The target was the UPF0301 protein HK11_12785 from Acetobacteraceae.

Target sequence: MGSHSSLPSVVRFAESLTGKLLIASPVMVGTPFAGAVIYICAHSDEGGAMGFVINHHLPKKVVDDLLEQLQIAQMSSVHRVLVSAGGPVDITRGFILHSGEWQSEDGLSVTPDVTLSASISVLKEMAEGHGPRQALLAMGHASWVPGQLEEEVLLQNSWLIAPFSRDILFGKDFEQKWRQALASINLDPSQLTGQTGRA

Starting minibinder sequence: MSEFFRRMRDVLRLFMAMYMLYNADGDDDFDDEDDTVLFDGRRYDLDDPDDMERMMDHMQRNHPEMFERFMDELFRRR

Predicted complex (target, then binder):
Amino acid sequence: MGSHSSLPSVVRFAESLTGKLLIASPVMVGTPFAGAVIYICAHSDEGGAMGFVINHHLPKKVVDDLLEQLQIAQMSSVHRVLVSAGGPVDITRGFILHSGEWQSEDGLSVTPDVTLSASISVLKEMAEGHGPRQALLAMGHASWVPGQLEEEVLLQNSWLIAPFSRDILFGKDFEQKWRQALASINLDPSQLTGQTGRA
Amino acid sequence: MSEFFRRMRDVLRLFMAMYMLYNADGDDDFDDEDDTVLFDGRRYDLDDPDDMERMMDHMQRNHPEMFERFMDELFRRR
Repeated sequence: MGSHSSLPSVVRFAESLTGKLLIASPVMVGTPFAGAVIYICAHSDEGGAMGFVINHHLPKKVVDDLLEQLQIAQMSSVHRVLVSAGGPVDITRGFILHSGEWQSEDGLSVTPDVTLSASISVLKEMAEGHGPRQALLAMGHASWVPGQLEEEVLLQNSWLIAPFSRDILFGKDFEQKWRQALASINLDPSQLTGQTGRA
Repeated sequence: MSEFFRRMRDVLRLFMAMYMLYNADGDDDFDDEDDTVLFDGRRYDLDDPDDMERMMDHMQRNHPEMFERFMDELFRRR
């Protein structure tokens, strides 16, 4: 019997993080992701991960321009269209996360509750008063190479994991999403800030 | 002229908003109310073609990698 020890443990999750939320931990303070909440639309050991920040505003002028370019700014239900700065990758490309009861022709079902689409037709349906009940347009995205998200979560403590919540993903109050996601795992912000001598 | 200028303004506006959110630190800022950008200590009105030219010229001279990224976004074809 060889004395070879067991192979080094690869840090792994019991299940894929697809469909989960990442909550930025205090480690992320001072980065562009401070306070961010990210919806993970894809995650695998061999493919890495892709996700969208769901609580970063774009300036109103930018949002107004996007809606006008999509030719939906004047439609009666345009207020149903939420827009987030989804991340630093591919910043002029938009993806739509929408509720799963609507079947997008070209959509990828991430979970039964959420479909990902790259087609603006979903937004036009919504602006006309049809389409899915809830949607969020993310401009740009975040991506992780294989192993990177696992390291960030398990070794660097950069992210906490929260379950999917329809009210968080599609909520209009971006400022509350971080606290709401923490609450969903029984934490509040005071439990994370163990360092400060300033009042 | 307004079609190309409008496209350049719209892409620059989105680009700078995303850049300031994900890459910048310090004093850079986007003023949502009057469509001005504070970049490298200079103020630019994105609705003013002369300011847009000054901003593009400044970016090209002082931030050539950023300028290339912007030009790639501006001329991305469908």

All structures and binding outcomes here were computed, and none was measured.

## Round 1: M18T+L21Q

Following M18T+L21Q, the binder was predicted to bind far more weakly than the starting design, which remained the template. In the binder's first helix, Met18 had packed against target Leu58, Ala85 and Ile91, and Leu21 against target His56. The variant could not be placed reliably, perhaps because two hydrophobic side chains had become polar.

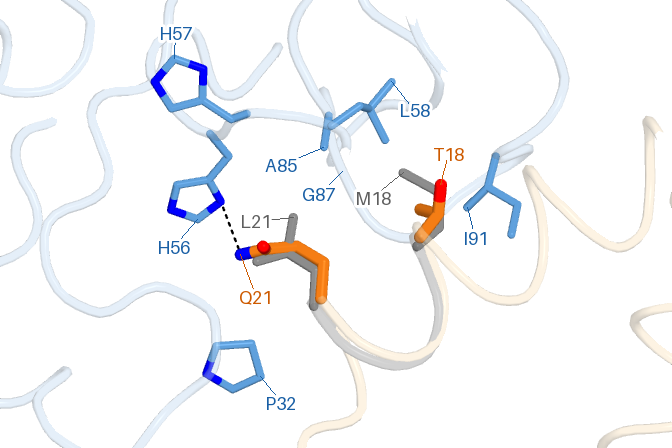
M18T+L21Q, with old side chains in gray, new ones in orange, and target residues including His56, Leu58, Ala85 and Ile91 in blue. Throughout, dashed lines are the polar contacts of just the one model drawn; the text follows the consensus of the predictions, so the two can differ.

## Round 2: A17S+Y22N

Per the model, A17S+Y22N probably lowered affinity sharply. Binder Ala17 had rested on target Pro59, while Tyr22, on the same helix, had lain among target Pro32, Phe33, His56, Ala85, Gly87 and Pro88, hydrogen bonding to His56 and the Ala85 backbone. No dependable binding mode emerged. Asparagine seemed too small to replace that ring, although the serine may also have contributed.

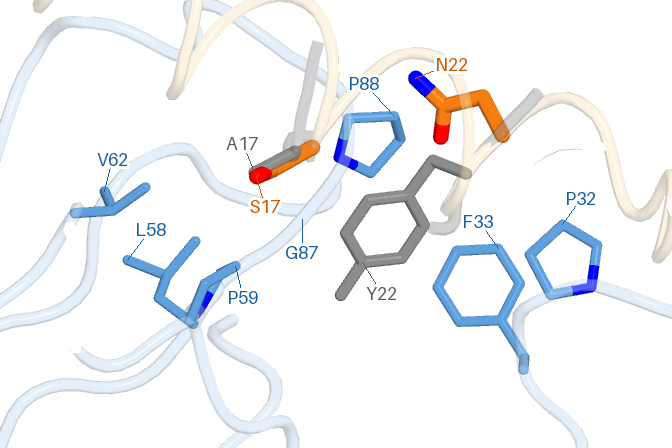
A17S+Y22N laid onto the template's pose, near target Pro32, Phe33, Pro59 and Pro88.

## Round 3: D10K+N23Y

The D10K+N23Y variant had higher predicted affinity and became the template. In the first helix, Asp10 had sat against the similarly negative target Asp65. Lys10 kept that contact and formed a salt bridge with target Glu68. Binder Asn23 had lacked a steady partner, whereas Tyr23 lay against target Pro88 and hydrogen bonded to its backbone. Better charge matching, the added ring or both could explain the gain.

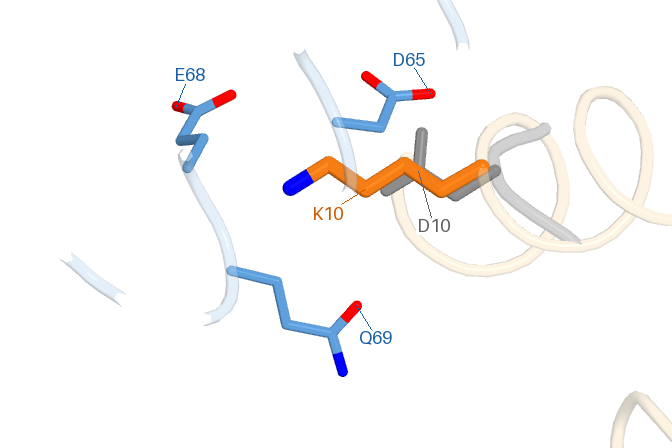
D10K beside target Asp65, Glu68 and Gln69.

## Round 4: Y22I+D35Y

Modelled binding after Y22I+D35Y was far worse than the template's. Binder Ile22 reached only target Pro32 and Pro88 and lacked the tyrosine's hydrogen bonds. On the second strand, Tyr35 kept the aspartate's contact with target Lys61 and added a hydrogen bond to target Asp65, but binder Lys10 lost its contacts. The losses apparently outweighed the additions.

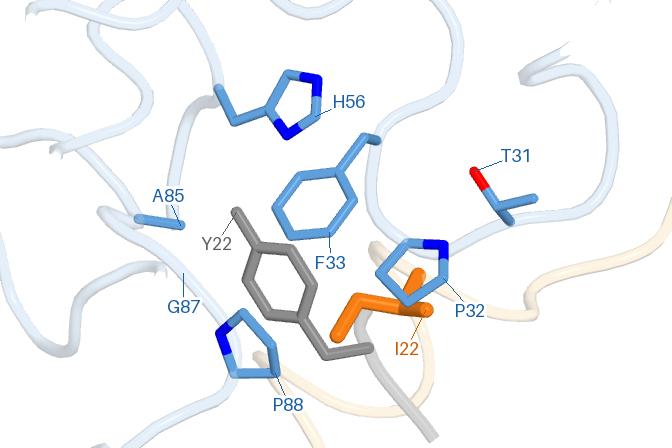
Y22I among target Pro32, Phe33, His56, Ala85 and Pro88.

## Round 5: R69E+E73A

Following R69E+E73A, the binder was expected to bind more strongly, and both mutations were carried forward. In the third helix, Glu73 had hydrogen bonded to target Thr92 but lay near the negative target Asp90. Ala73 still touched Thr92, and binder Arg76 now supplied a hydrogen bond to it. Binder position 69 made no steady contact either way, so relief of repulsion was a plausible, though unisolated, cause.

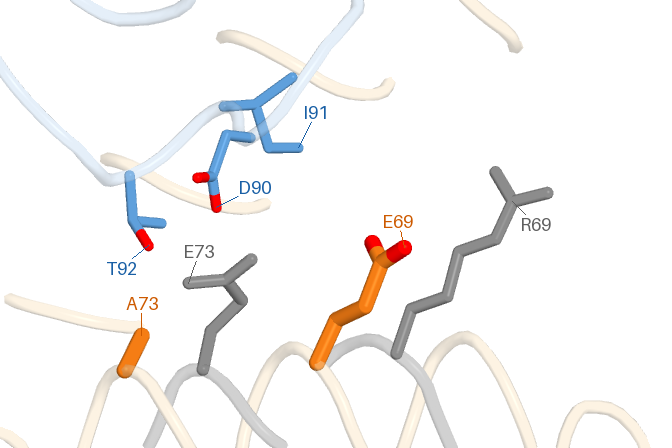
R69E+E73A with target Asp90, Ile91 and Thr92.

## Round 6: Y19F

According to the model, Y19F probably left affinity unchanged, and the template kept Tyr19. Either ring at this first-helix position only grazed target Ile91, suggesting that the hydroxyl contributed little.

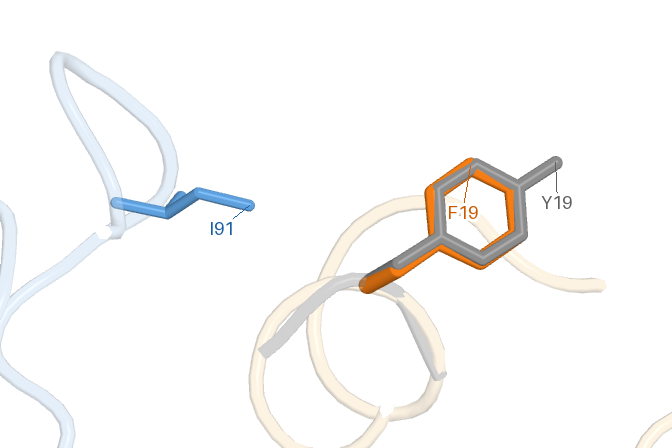
Y19F beside target Ile91.

## Round 7: D29E

The D29E variant roughly matched the template in computed affinity and was not kept. Neither acid at this first-strand position steadily engaged the target. Binder Asp32 regained a hydrogen bond to the backbone of target Lys60, without evident benefit.

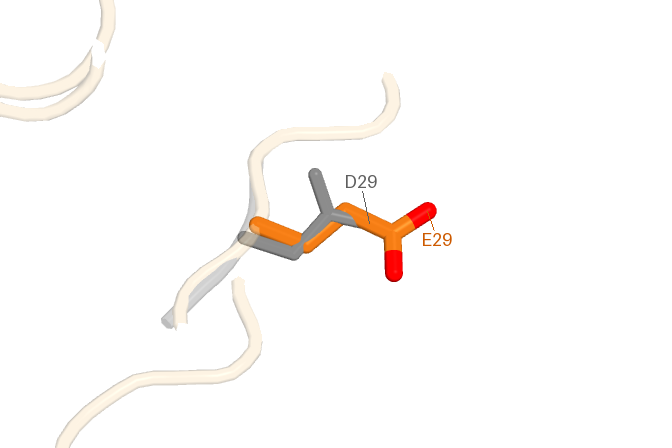
D29E, with no target residue close enough to be drawn.

## Round 8: F15Y+Y22H

Predicted binding after F15Y+Y22H fell far below that of the template. In the first helix, Tyr15 touched target Ile91 and Thr92 just as phenylalanine had. Binder His22, however, retained only target Gly87 and Pro88 and made none of the tyrosine's hydrogen bonds. The smaller ring was therefore the likelier cause.

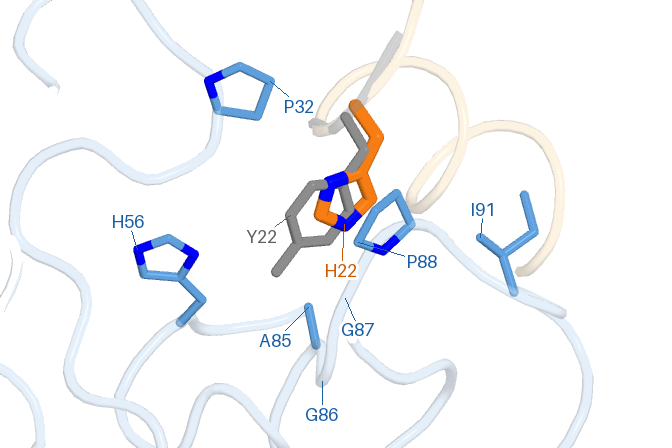
Y22H among target Pro32, His56, Ala85, Gly87 and Pro88.

## Round 9: M18I+Y23W

With M18I+Y23W, the binder was predicted to bind more weakly. Binder Trp23 reproduced the tyrosine's packing and hydrogen bond at target Pro88. Binder Ile18 still met target Leu58, Ile91 and Met139 but no longer reached Ala85. A shorter, branched side chain may have filled this hydrophobic patch less well, though a cost from tryptophan could not be excluded.

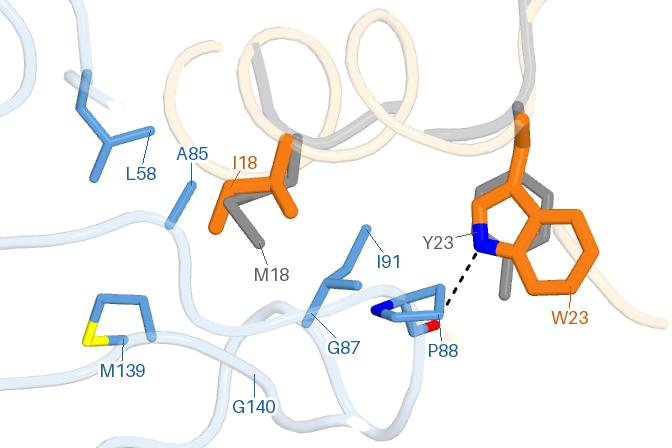
M18I+Y23W near target Leu58, Ala85, Pro88, Ile91 and Met139.

## Round 10: Y22Q

Per the model, Y22Q probably caused a large drop in affinity. The variant had no trustworthy placement from which to read new contacts. As a single mutation, it isolated the importance of binder Tyr22. Glutamine can form hydrogen bonds, but it presumably lacked the broad, rigid surface needed to span target Phe33, His56 and Pro88.

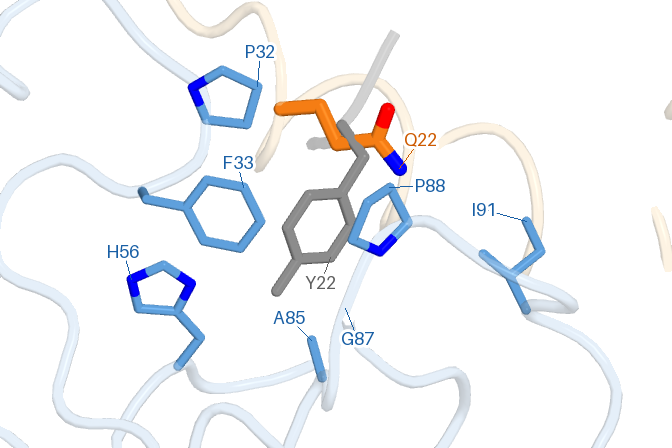
Y22Q with target Pro32, Phe33, His56, Ala85 and Pro88.

## Round 11: R13L+A73L

The R13L+A73L variant had lower predicted affinity than the template. Arg13, in the first helix, had formed a salt bridge with target Asp65, whereas Leu13 merely brushed target Lys61 and Val62. Binder Lys10 also lost its salt bridge, and binder Leu14 some of its packing. Since Leu73 touched target Thr92 as alanine had, removing the arginine seemed the more probable cause.

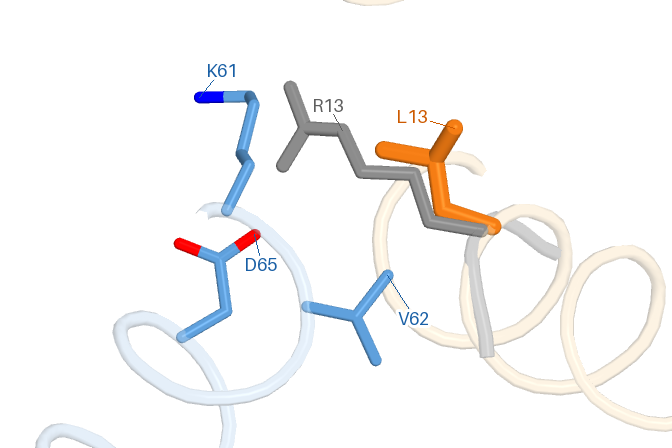
R13L beside target Lys61, Val62 and Asp65.

## Round 12: M18F+D32Y

Computed binding after M18F+D32Y was on par with the template, which was retained. Binder Phe18 kept all the methionine's partners and added target Gly87, suggesting room for a large hydrophobic group. In a binder loop, Tyr32 stayed on target Pro59 but lost the hydrogen bond to target Lys61. Binder Tyr22 also lost its bond to target His56, so gains and losses may have cancelled.

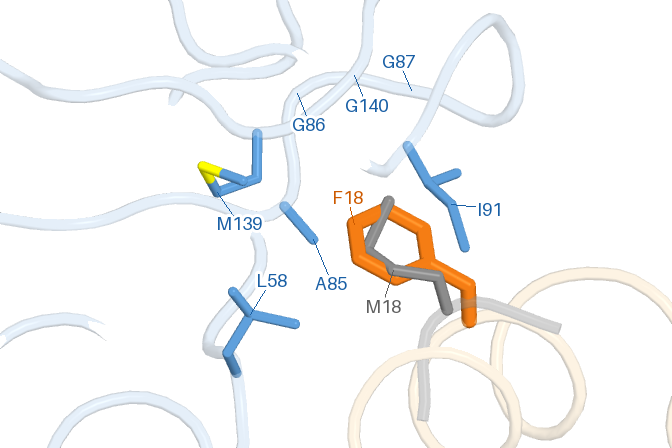
M18F among target Leu58, Ala85, Gly87, Ile91 and Met139.

## Round 13: L14F+M18R

Following L14F+M18R, the binder was expected to bind far more weakly. Leu14, in the first helix, had nestled among target Val62, Leu66, Thr92 and Met139, next to the patch covered by binder Met18. No reliable complex was obtained. Burying a charged arginine there would probably be costly, and phenylalanine may have crowded the leucine's site.

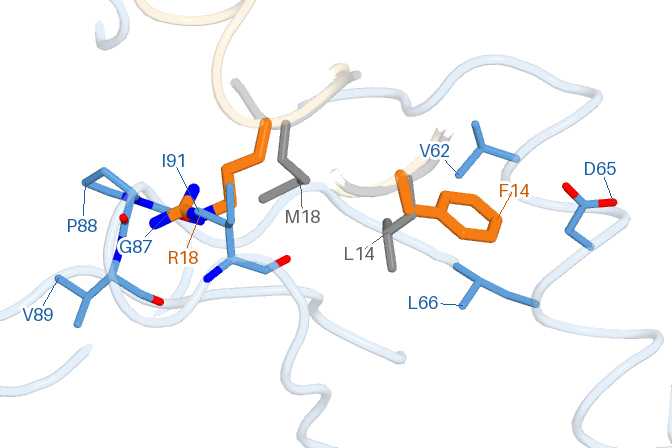
L14F+M18R laid onto the template's pose, near target Val62, Leu66, Pro88 and Ile91.

## Round 14: F30Y

By the model's estimate, F30Y probably boosted affinity, and it joined the template. On the first strand, Phe30 had only skimmed target Val62, whereas Tyr30 settled against target Pro59. Nearby, binder Asp32 traded a hydrogen bond from its own backbone for one to the backbone of target Lys60, and binder Asp35 lost a salt bridge to target Lys61. The new hydroxyl showed no hydrogen bond to the target, so the benefit may have come from better seating around Pro59.

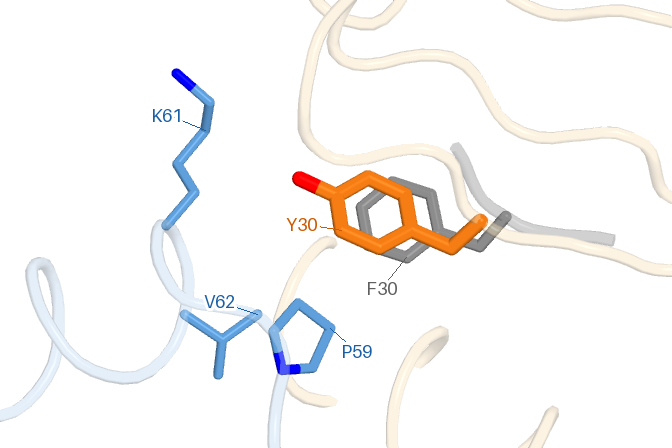
F30Y beside target Pro59, Lys61 and Val62.

## Round 15: A24G

The A24G variant was about equal to the template in predicted affinity and was set aside. This binder loop position had no lasting target contact as alanine or glycine. Binder Tyr19 packed more fully against target Ile91, to no clear effect.

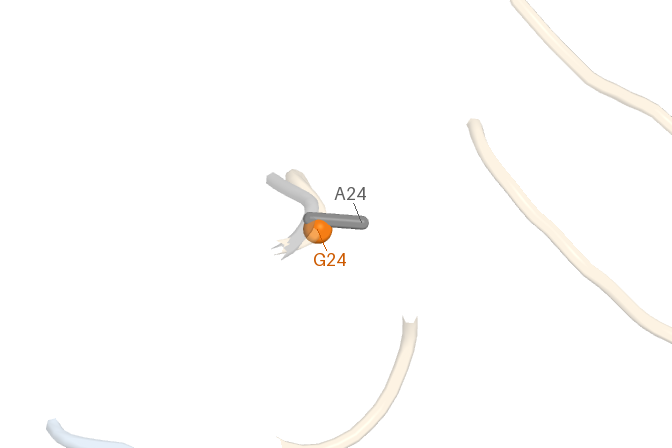
A24G, with no target residue near enough to show.

## Round 16: R13H+D32E

Modelled binding after R13H+D32E was worse than the template's. Binder His13 still touched target Lys61 but lacked the salt bridge to target Asp65. Binder Glu32 remained on target Pro59 but lost the aspartate's hydrogen bonds to the backbone of target Lys60 and Lys61, perhaps because it was too long. New salt bridges from binder Asp35 and Asp47 to Lys61 evidently did not compensate.

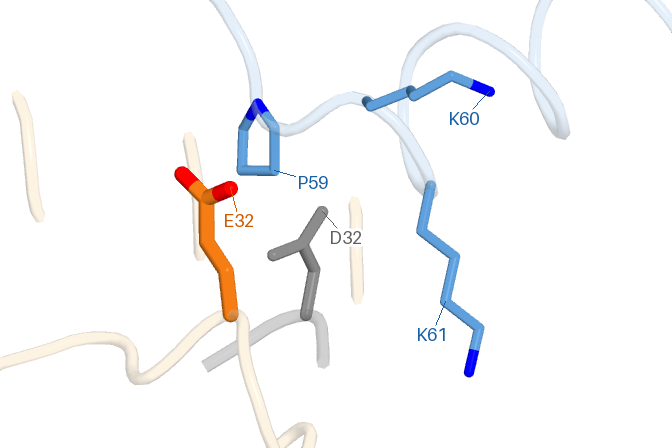
D32E beside target Pro59, Lys60 and Lys61.

## Round 17: Q60E+E68R

Following Q60E+E68R, the binder was predicted to bind about as strongly as before, and neither mutation was kept. These positions in the binder's second and third helices made no steady target contact before or after, which probably explained their tolerance of altered charge.

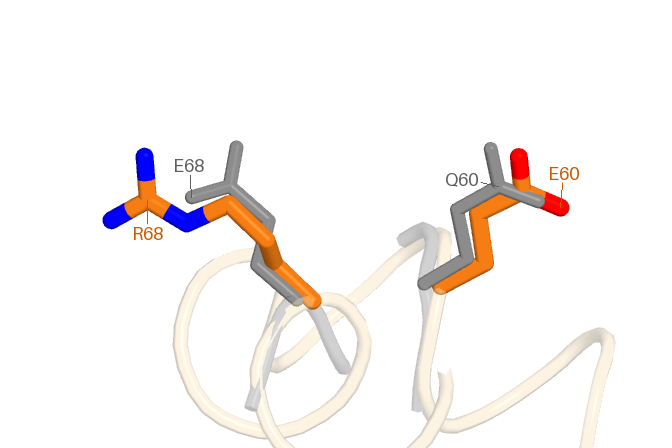
Q60E+E68R, with no target residue close enough to appear.

## Round 18: V11F+M66H

Per the model, V11F+M66H probably lowered affinity. Neither Val11, in the binder's first helix, nor Met66, in its third, had steadily touched the target. Phe11 only grazed target Gln69, His66 found no partner, and binder Tyr23 gained contact with target Ile91. These contacts did not explain the decline.

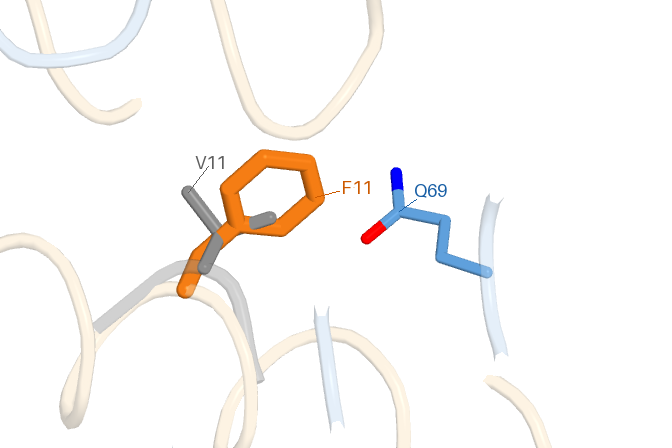
V11F near target Gln69.

## The resulting design

The best design overall was the template from round 14, carrying D10K+N23Y+F30Y+R69E+E73A. It was predicted to bind far better than the starting design, with a confidently modelled interface.

Final sequence: MSEFFRRMRKVLRLFMAMYMLYYADGDDDYDDEDDTVLFDGRRYDLDDPDDMERMMDHMQRNHPEMFEEFMDALFRRR

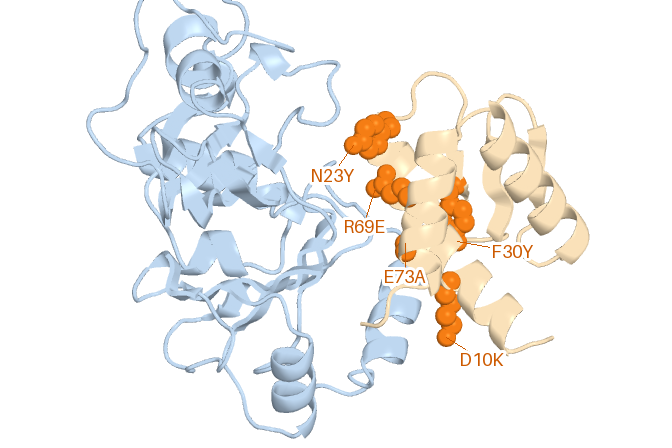
The final complex, with the target in pale blue, the binder in pale orange and side chains that differ from the start as orange spheres.

The predictions favored an interface carried by the binder's first helix. Tyr22 appeared to be the anchor, since every variant that replaced it fared far worse. Beside it, the preferred designs had leucine at position 14 and a large hydrophobic side chain at 18, either methionine or possibly phenylalanine. Tyrosines at binder positions 23 and 30 extended the packing onto target Pro88 and Pro59, respectively.

Around this core, the predictions favored complementary charge: binder Lys10 and Arg13 facing target Glu68 and Asp65, and a small, neutral residue at binder position 73, near target Asp90 and its partner, binder Arg76. Binder Asp32 suited the target backbone at Lys60 and Lys61. Although mostly inferred from paired mutations, the things to avoid in the binder were acids at 10 and 73, loss of the arginine at 13, short or polar side chains at 18 and, above all, replacement of Tyr22.